Student: Which surface of the target, the beta region of class I fumarate hydratase, does this antibody Fv cover?

Target sequence: MATHYMGSPVDNAIIEKLHVGDKVIINGVVYTARDAAHKRLINSIQKKEKPPFDLKGQIIYYTGPCPAPPDKIIGSAGPTTSGRMDPFTPTMIENGIKVLIGKGKRDNSVVKAIKKHNAVYLATIGGAGAYLAKKIASVQLIAYPELGPEAIYRLELINFPCFVAIDSKGNNIYNKF

Starting Fv: VH: QVQLVQSGAEVKKPGESVKVSCKASGYTVTNKDAHWVRQAPGQGLEWMGWIEINSGNIQYNEKFKGRVTITADKSTSTAYMELSSLRSEDTAVYYCARLLGNRMYWGQGTTVTVSS VL: DIQMTQSPSSLSASVGDRVTITCKASQNVRNALAWYQQKPGKAPKLLISSGYYLQSGVPSRFSGSGSGTDFTLTISSLQPEDFATYFCQQYYSIRLTFGQGTKVEIK

In silico complex, binder last:
């Protein structure tokens, strides 16, 4: 097991070094998106409209951050179940997303897209939302404000811990073969 | 401590362009961004745009689209704002600003005067 | 974009007066609201972040309250150095917007 450090934009060189089970520490910008935000992004892509941010080399974190209490930047920021984004994920990867952060299994179509396009799926601790929130230095709304917590937010992460769940070779930690 | 240092004051004629720089120091986290805001004499503050220095992601205020170009040099943590086809109403103080945590940090401002 | 509307646009007050300035956002900005003081020829000086959080070195006569769409800056006992223009600013969105400002003048 190795430890790697990365930030966005992510290039192919770092992705190719990642193996299932490796630890990844993220420092830098990620964008949040859940189900509703993905529907909006996919609709923009299908209509050949410019998305609200350039997807190339970016990191998507599957979370809807909770409203912050008055003395904090952000409330709880743990991931939602990644499988809910499976219908959208191949298209997102095809359009330049390199890193996906969530929890739980992914459909084979996602594994195939990861392998084809040299991407990676990282998992975090799902029950540690308050801990993960401490690793977020800033939060700003980017797009789809009507979606509330499911809007697209730009997060700046500081020492945010993940592990490789699906690597760019298609190895998958959830498989028991 | 975070410091944002801007380039010096400029005097320009109508039709010319101006390019203002903003260099950050005292901040060691790699993913930097910058906002550009201006204030004409006796007027309020007006957001012009934003850039994510490491990726080049940009958002503009549509009011300035076509005349403003925001760029960055990630190796020096420097953001730039260029305003073309200057008019007398572009006379203003131009600020760069960055949000870190819950606090906005501002550069010292760059006065741009456009006169014949 | 999120519109920020300040009230009043100007006011006249005497030293020792209680001054209240309000700021209304066109949509919910949670607590991502800052108050600034600005004197001529100077960059804005941050007074309050997160709607209520007083910045280090800012006198305790300044206070902020509110959340969501309605915010208030209060100066409990106005001092000679407080005659300035005051702005609210939301930073909930990457697309920053500012109140038009409130000029506080000597009566």
């Amino acid at each position: 097991m190795a430890t790697h450090y990365m930030g966005s934009p992510v290039d192919n060189a770092i992705i190719e070094k990642l193996h299932v089970g490796d630890k990844v520490i993220i420092n830098g910008v990620v964008y949040t998106a859940r189900d509703a935000a993905h529907k909006r992004l996919i609709n923009s892509i299908q209509k050949k409209e410019k998305p609200p941010f350039d997807l190339k080399g970016q990191i998507i974190y599957y979370t809807g951050p909770c409203p912050a209490p008055p003395d904090k930047i952000i409330g709880s920021a743990g991931p939602t179940t990644s499988g809910r984004m499976d219908p959208f994920t191949p298209t997102m990867i095809e359009n330049g997303i390199k890193v996906l952060i969530g929890k739980g299994k992914r459909d084979n179509s996602v594994v195939k897209a990861i392998k084809k396009h040299n991407a990676v799926y990282l998992a975090t601790i799902g029950g540690a939302g308050a801990y993960l929130a401490k690793k977020i230095a800033s939060v700003q709304l980017i797009a789809y404000p009507e979606l509330g917590p499911e809007a697209i937010y730009r997060l700046e992460l500081i020492n945010f811990p993940c592990f490789v769940a699906i690597d760019s070779k298609g190895n998958n930690i959830y498989n028991k073969f | 401590q975070v410091q944002l240092v801007q380039s010096g004051a400029e005097v320009k004629k109508p039709g010319e362009s101006v390019k203002v720089s903003c260099k950050a120091s005292g901040y060691t986290v790699t993913n930097k961004d910058a906002h550009w805001v201006r204030q004409a004499p006796g007027q309020g503050l007006e957001w012009m745009g934003w850039i994510e220095i490491n990726s080049g992601n940009i958002q503009y205020n549509e009011k300035f689209k076509g005349r403003v170009t925001i760029t960055a040099d990630k190796s020096t943590s420097t953001a730039y704002m260029e305003l073309s086809s200057l008019r007398s109403e572009d006379t203003a103080v131009y600020y760069c600003a960055r949000l870190l945590g819950n606090r906005m940090y501002w550069g010292q401002g760059t006065t741009v005067t456009v006169s014949s | 974009d999120i519109q920020m509307t300040q009230s009043p646009s100007s006011l006249s007050a005497s030293v020792g007066d209680r001054v209240t300035i309000t700021c209304k956002a066109s949509q919910n900005v949670r607590n991502a609201l800052a108050w600034y003081q600005q004197k001529p020829g100077k960059a804005p000086k941050l007074l309050i972040s997160s709607g209520y959080y007083l910045q280090s070195g800012v006198p305790s006569r300044f206070s902020g309250s509110g959340s969501g769409t309605d915010f208030t800056l209060t100066i409990s006992s106005l001092q000679p150095e407080d005659f300035a223009t005051y702005f609210c600013q939301q930073y909930y969105s990457i697309r920053l917007t500012f109140g038009q400002g409130t000029k506080v003048e000597i009566k």

Tutor: It covers a patch of strands, including target Y31, Q140 to I142, Y153 and R154, and the loops around D54 and P70. Numbering runs sequentially along each chain, and binder residues are marked VH or VL. All structures and binding outcomes here are computed, not measured.

Student: VL R30, in CDR-L1, rests against target P67. What does R30->M do?

Tutor: It gives a predicted loss against the template, our best design so far. The mutant has no reliable pose, so I can only infer that arginine's charge or reach helps.

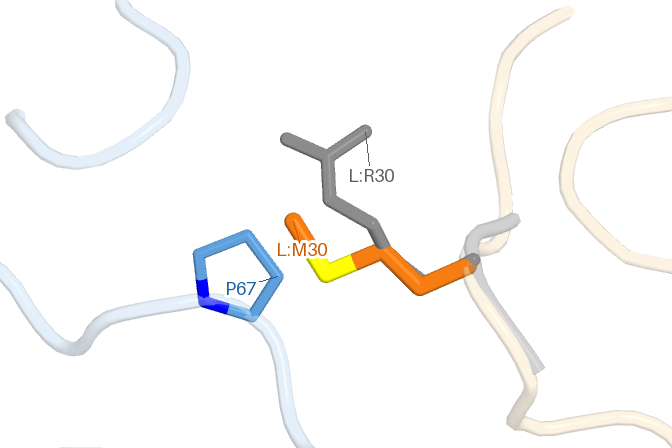
VL R30->M beside target P67, with the old side chain gray, the new one orange and target residues blue. Dashes in these pictures mark polar contacts in a single prediction; the text counts only contacts that most of the models share.

Student: VH N57, in CDR-H2, lies against target F53 and D54, hydrogen bonding to Y31 and the D54 backbone. What about N57->I?

Tutor: That is computed to be unfavorable. The new contacts are uncertain, but isoleucine's side chain cannot hydrogen bond, which probably explains the cost.

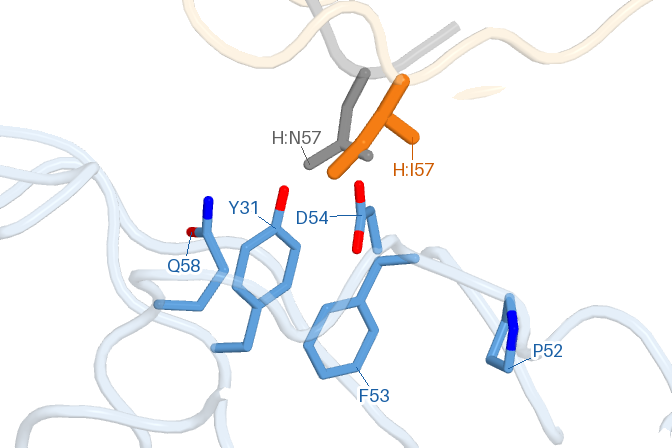
VH N57->I with target Y31, F53 and D54.

Student: Back at VL R30, next to target P67, how does R30->I fare?

Tutor: The result is a predicted loss, without a dependable pose. Both flexible and branched hydrophobic replacements fall short, suggesting that arginine offers more than nonpolar contact with proline.

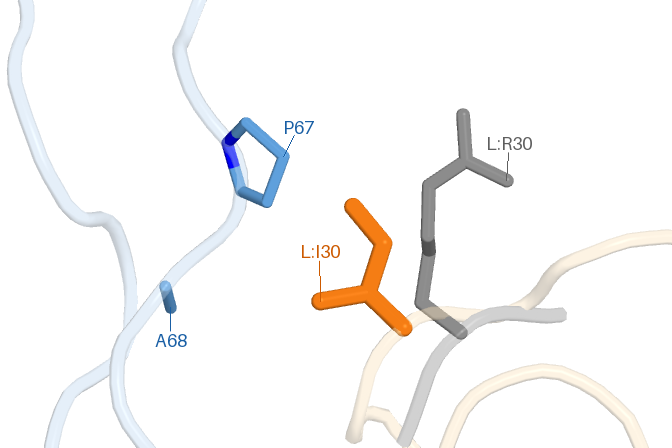
VL R30->I near target P67 and A68.

Student: VH E52, in CDR-H2, touches target V29, hydrogen bonds to Y31 and forms a salt bridge with R154. And E52->I?

Tutor: A large predicted loss follows, and the Fv cannot be placed with confidence. Removing the carboxylate plausibly leaves target Y31 and R154 short of a polar partner.

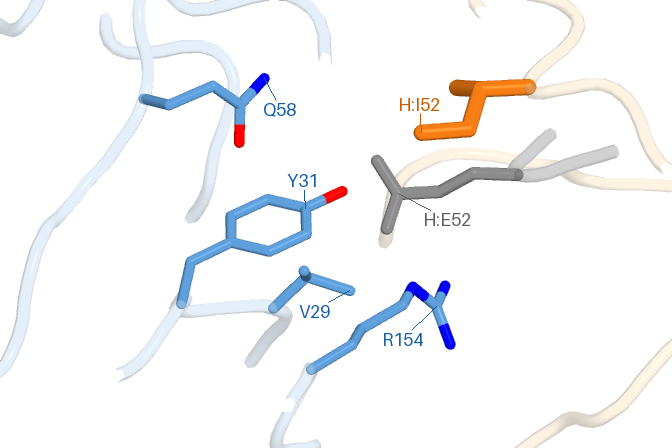
VH E52->I among target V29, Y31 and R154.

Student: VL I94, in CDR-L3, sits against target Q140 and I142, with a backbone-to-backbone hydrogen bond to L141. What happens with I94->V?

Tutor: It is computed to be unfavorable. The pose is unresolved, though valine, a carbon shorter, may fill the space less well.

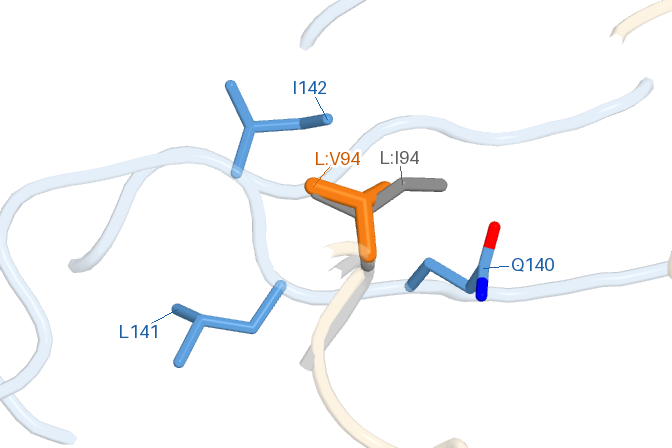
VL I94->V beside target Q140, L141 and I142.

Student: What about E52->V, at the VH glutamate that meets target V29, Y31 and R154?

Tutor: This is computed to be strongly unfavorable, with no trustworthy pose. Hydrophobic residues of different sizes both do badly, pointing to the missing charge and hydrogen bonding.

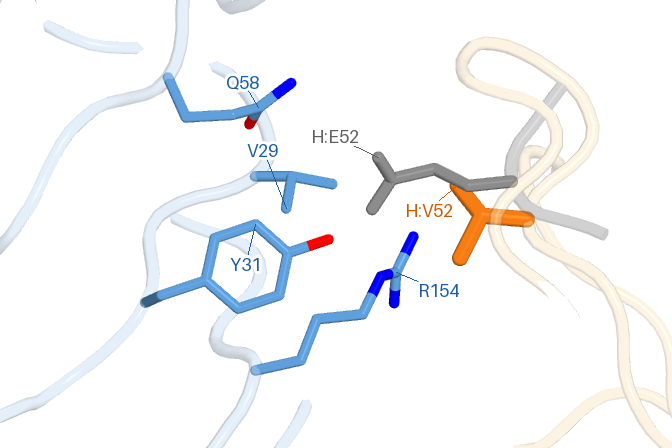
VH E52->V among target V29, Y31 and R154.

Student: And I94->L, where VL isoleucine contacts target Q140 and I142 and bonds to the L141 backbone?

Tutor: The prediction is essentially unchanged, so the template stays. Leucine keeps those contacts, although the hydrogen bond from VH E52 to target Y31 drops out. Given the valine result, size seems to matter more than branching.

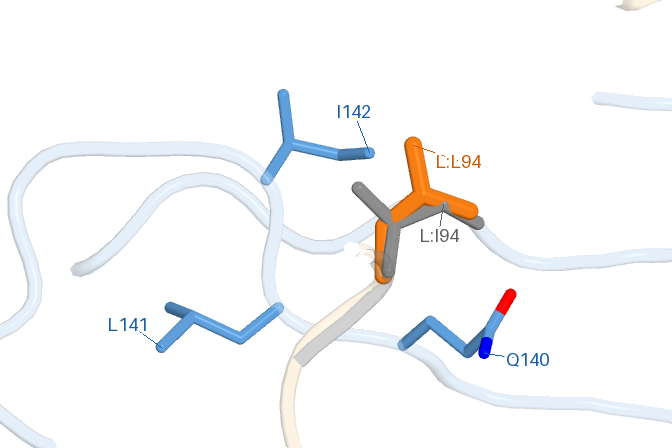
VL I94->L beside target Q140, L141 and I142.

Student: Its CDR-L3 neighbor, VL S93, touches target L141. What does S93->W give?

Tutor: It gives a predicted gain and becomes the template. Tryptophan keeps the L141 contact and reaches target P145, while VH W50 picks up target I142. The broad ring probably covers nonpolar surface that serine leaves exposed.

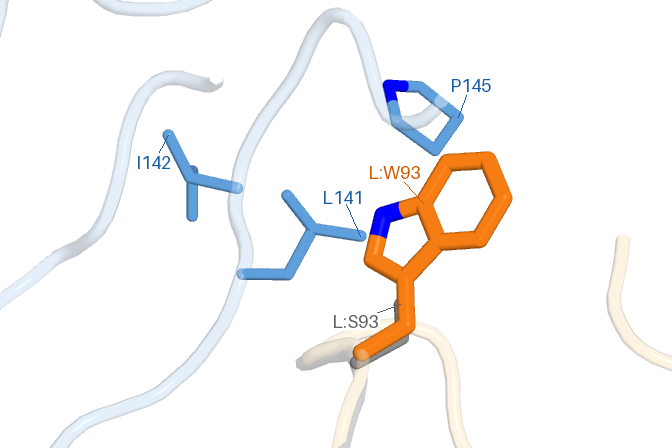
VL S93->W with target L141, I142 and P145.

Student: VL Y52, in CDR-L2, lies against target D71, and VL L96, in CDR-L3, grazes Q140. How about Y52->W/L96->R?

Tutor: Together they bring a large predicted loss and an uncertain pose. The bigger ring might crowd the target loop, or arginine might bury an unpaired charge, but neither substitution can be singled out.

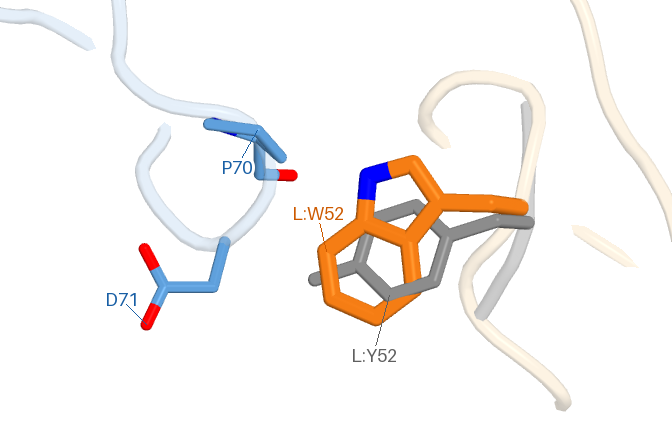
VL Y52->W near target P70 and D71, with the mutant laid onto the template's pose.

Student: VL Y92, in CDR-L3, contacts target L141 and Y153, hydrogen bonding to Y153 and, backbone to backbone, to L141. What about Y92->F?

Tutor: The computed outcome is neutral, and tyrosine stays. Phenylalanine retains the packing and backbone bond but loses the bond to Y153, so the hydroxyl appears dispensable.

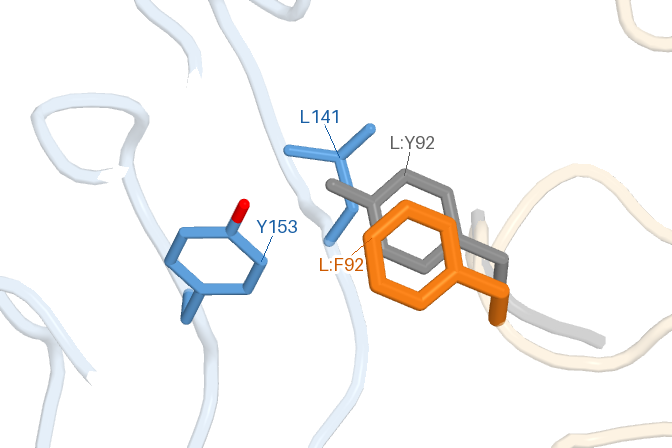
VL Y92->F with target L141 and Y153.

Student: VH G101, in CDR-H3, only brushes target A137 and S138. What comes of G101->R?

Tutor: That is computed to be favorable and joins the template. Arginine settles against target A137, and VH N31 gains contact with target V29. The long side chain likely fills space that glycine leaves empty.

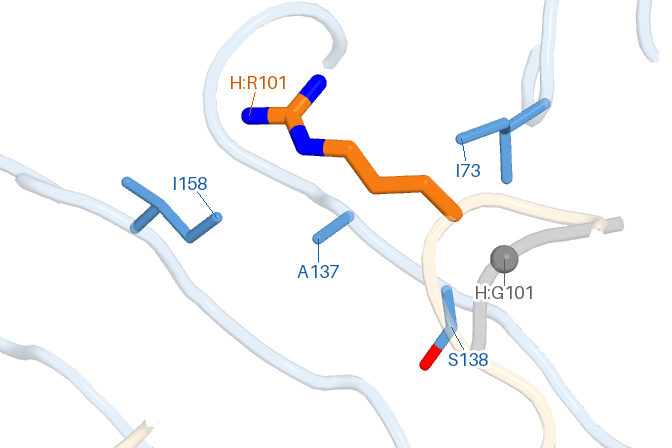
VH G101->R near target A137, S138 and I158.

Student: With VH R101 now against target A137, what does R101->I do?

Tutor: There is a predicted loss, so arginine remains. Isoleucine scarcely reaches A137, suggesting that this position needs length, and perhaps charge, rather than bulk near the backbone.

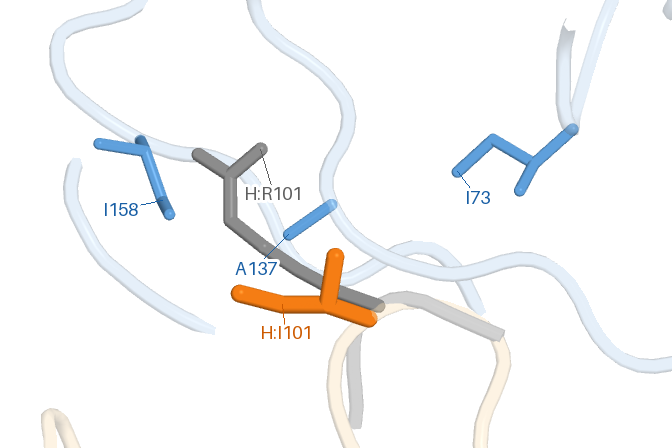
VH R101->I near target I73, A137 and I158.

Student: VH W50, in CDR-H2, lies against target I142 and R154. How does W50->Q compare?

Tutor: It is computed to be strongly unfavorable. Glutamine loses I142 and hardly meets R154. VH N31 also leaves target V29, and the hydrogen bonds from VH Q59 and VL Y52 to the backbones of target I142 and D71, respectively, disappear. The large ring probably helps seat the whole Fv.

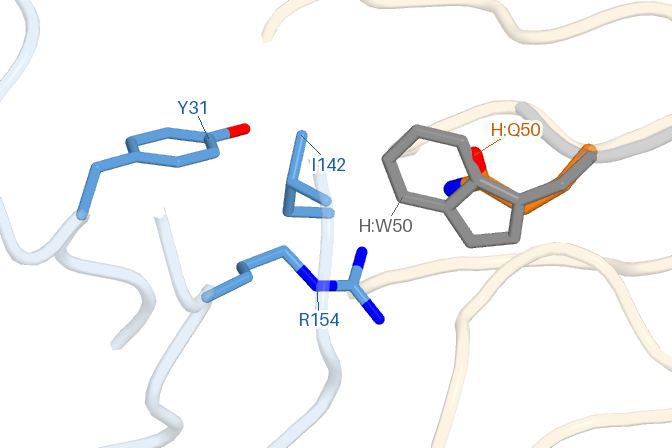
VH W50->Q with target Y31, I142 and R154.

Student: VH T30, in CDR-H1, skims target G28, while VL Y92 still contacts and hydrogen bonds to L141 and Y153. What about VH T30->Y/VL Y92->W?

Tutor: The pair yields a predicted gain and is carried forward. VH Y30 spreads over target M6, G7 and N27. VL W92 lies against target V139 and Y153, keeping the L141 backbone bond but not the bond to Y153.

Elsewhere, VH N54 meets target P9, and VH R101 trades target A137 for a salt bridge and a backbone hydrogen bond with E156. VL Y52 loses contact with target P70. Wider aromatic coverage may explain the gain, but neither substitution appears alone, so the credit cannot be divided.

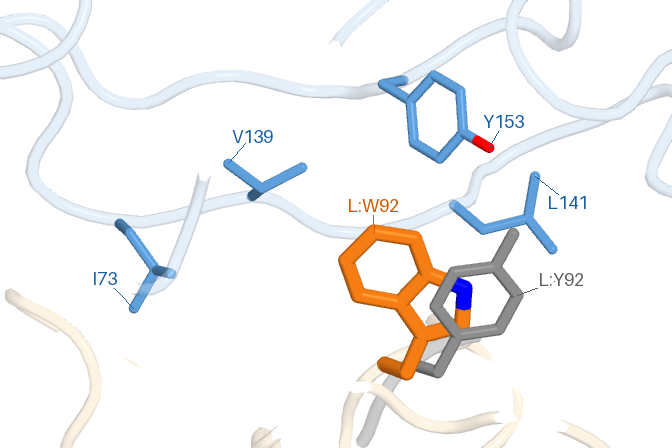
VL Y92->W with target V139, L141 and Y153.

Student: Which design comes out best overall?

Tutor: The one combining VH T30->Y/G101->R with VL Y92->W/S93->W. It shows a large predicted gain over the start, and its interface is modelled with confidence.

Final Fv: VH: QVQLVQSGAEVKKPGESVKVSCKASGYTVYNKDAHWVRQAPGQGLEWMGWIEINSGNIQYNEKFKGRVTITADKSTSTAYMELSSLRSEDTAVYYCARLLRNRMYWGQGTTVTVSS VL: DIQMTQSPSSLSASVGDRVTITCKASQNVRNALAWYQQKPGKAPKLLISSGYYLQSGVPSRFSGSGSGTDFTLTISSLQPEDFATYFCQQYWWIRLTFGQGTKVEIK

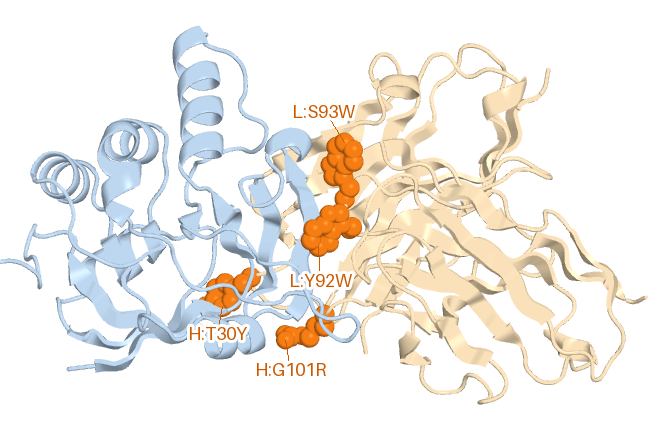
The final complex, with the target pale blue, the binder pale orange and side chains that differ from the start as orange spheres.

Student: So what does this target want from a binder?

Tutor: The predictions favor polar partners around target Y31 and R154: glutamate at VH 52 and asparagine at VH 57, with tryptophan at VH 50 covering I142 and R154. VH D33 also pairs with R154, though its importance is untested.

Along target L141, they favor CDR-L3 backbone bonds, with an aromatic ring at VL 92, tryptophan at VL 93 and isoleucine or leucine at VL 94. Arginine suits VH 101 and VL 30. Tyrosine at VH 30 has support only together with VL W92.

They disfavor aliphatic replacements at VH 52, 57 and 101 or VL 30, smaller side chains at VH 50 or VL 94, and the combination VL Y52->W/L96->R.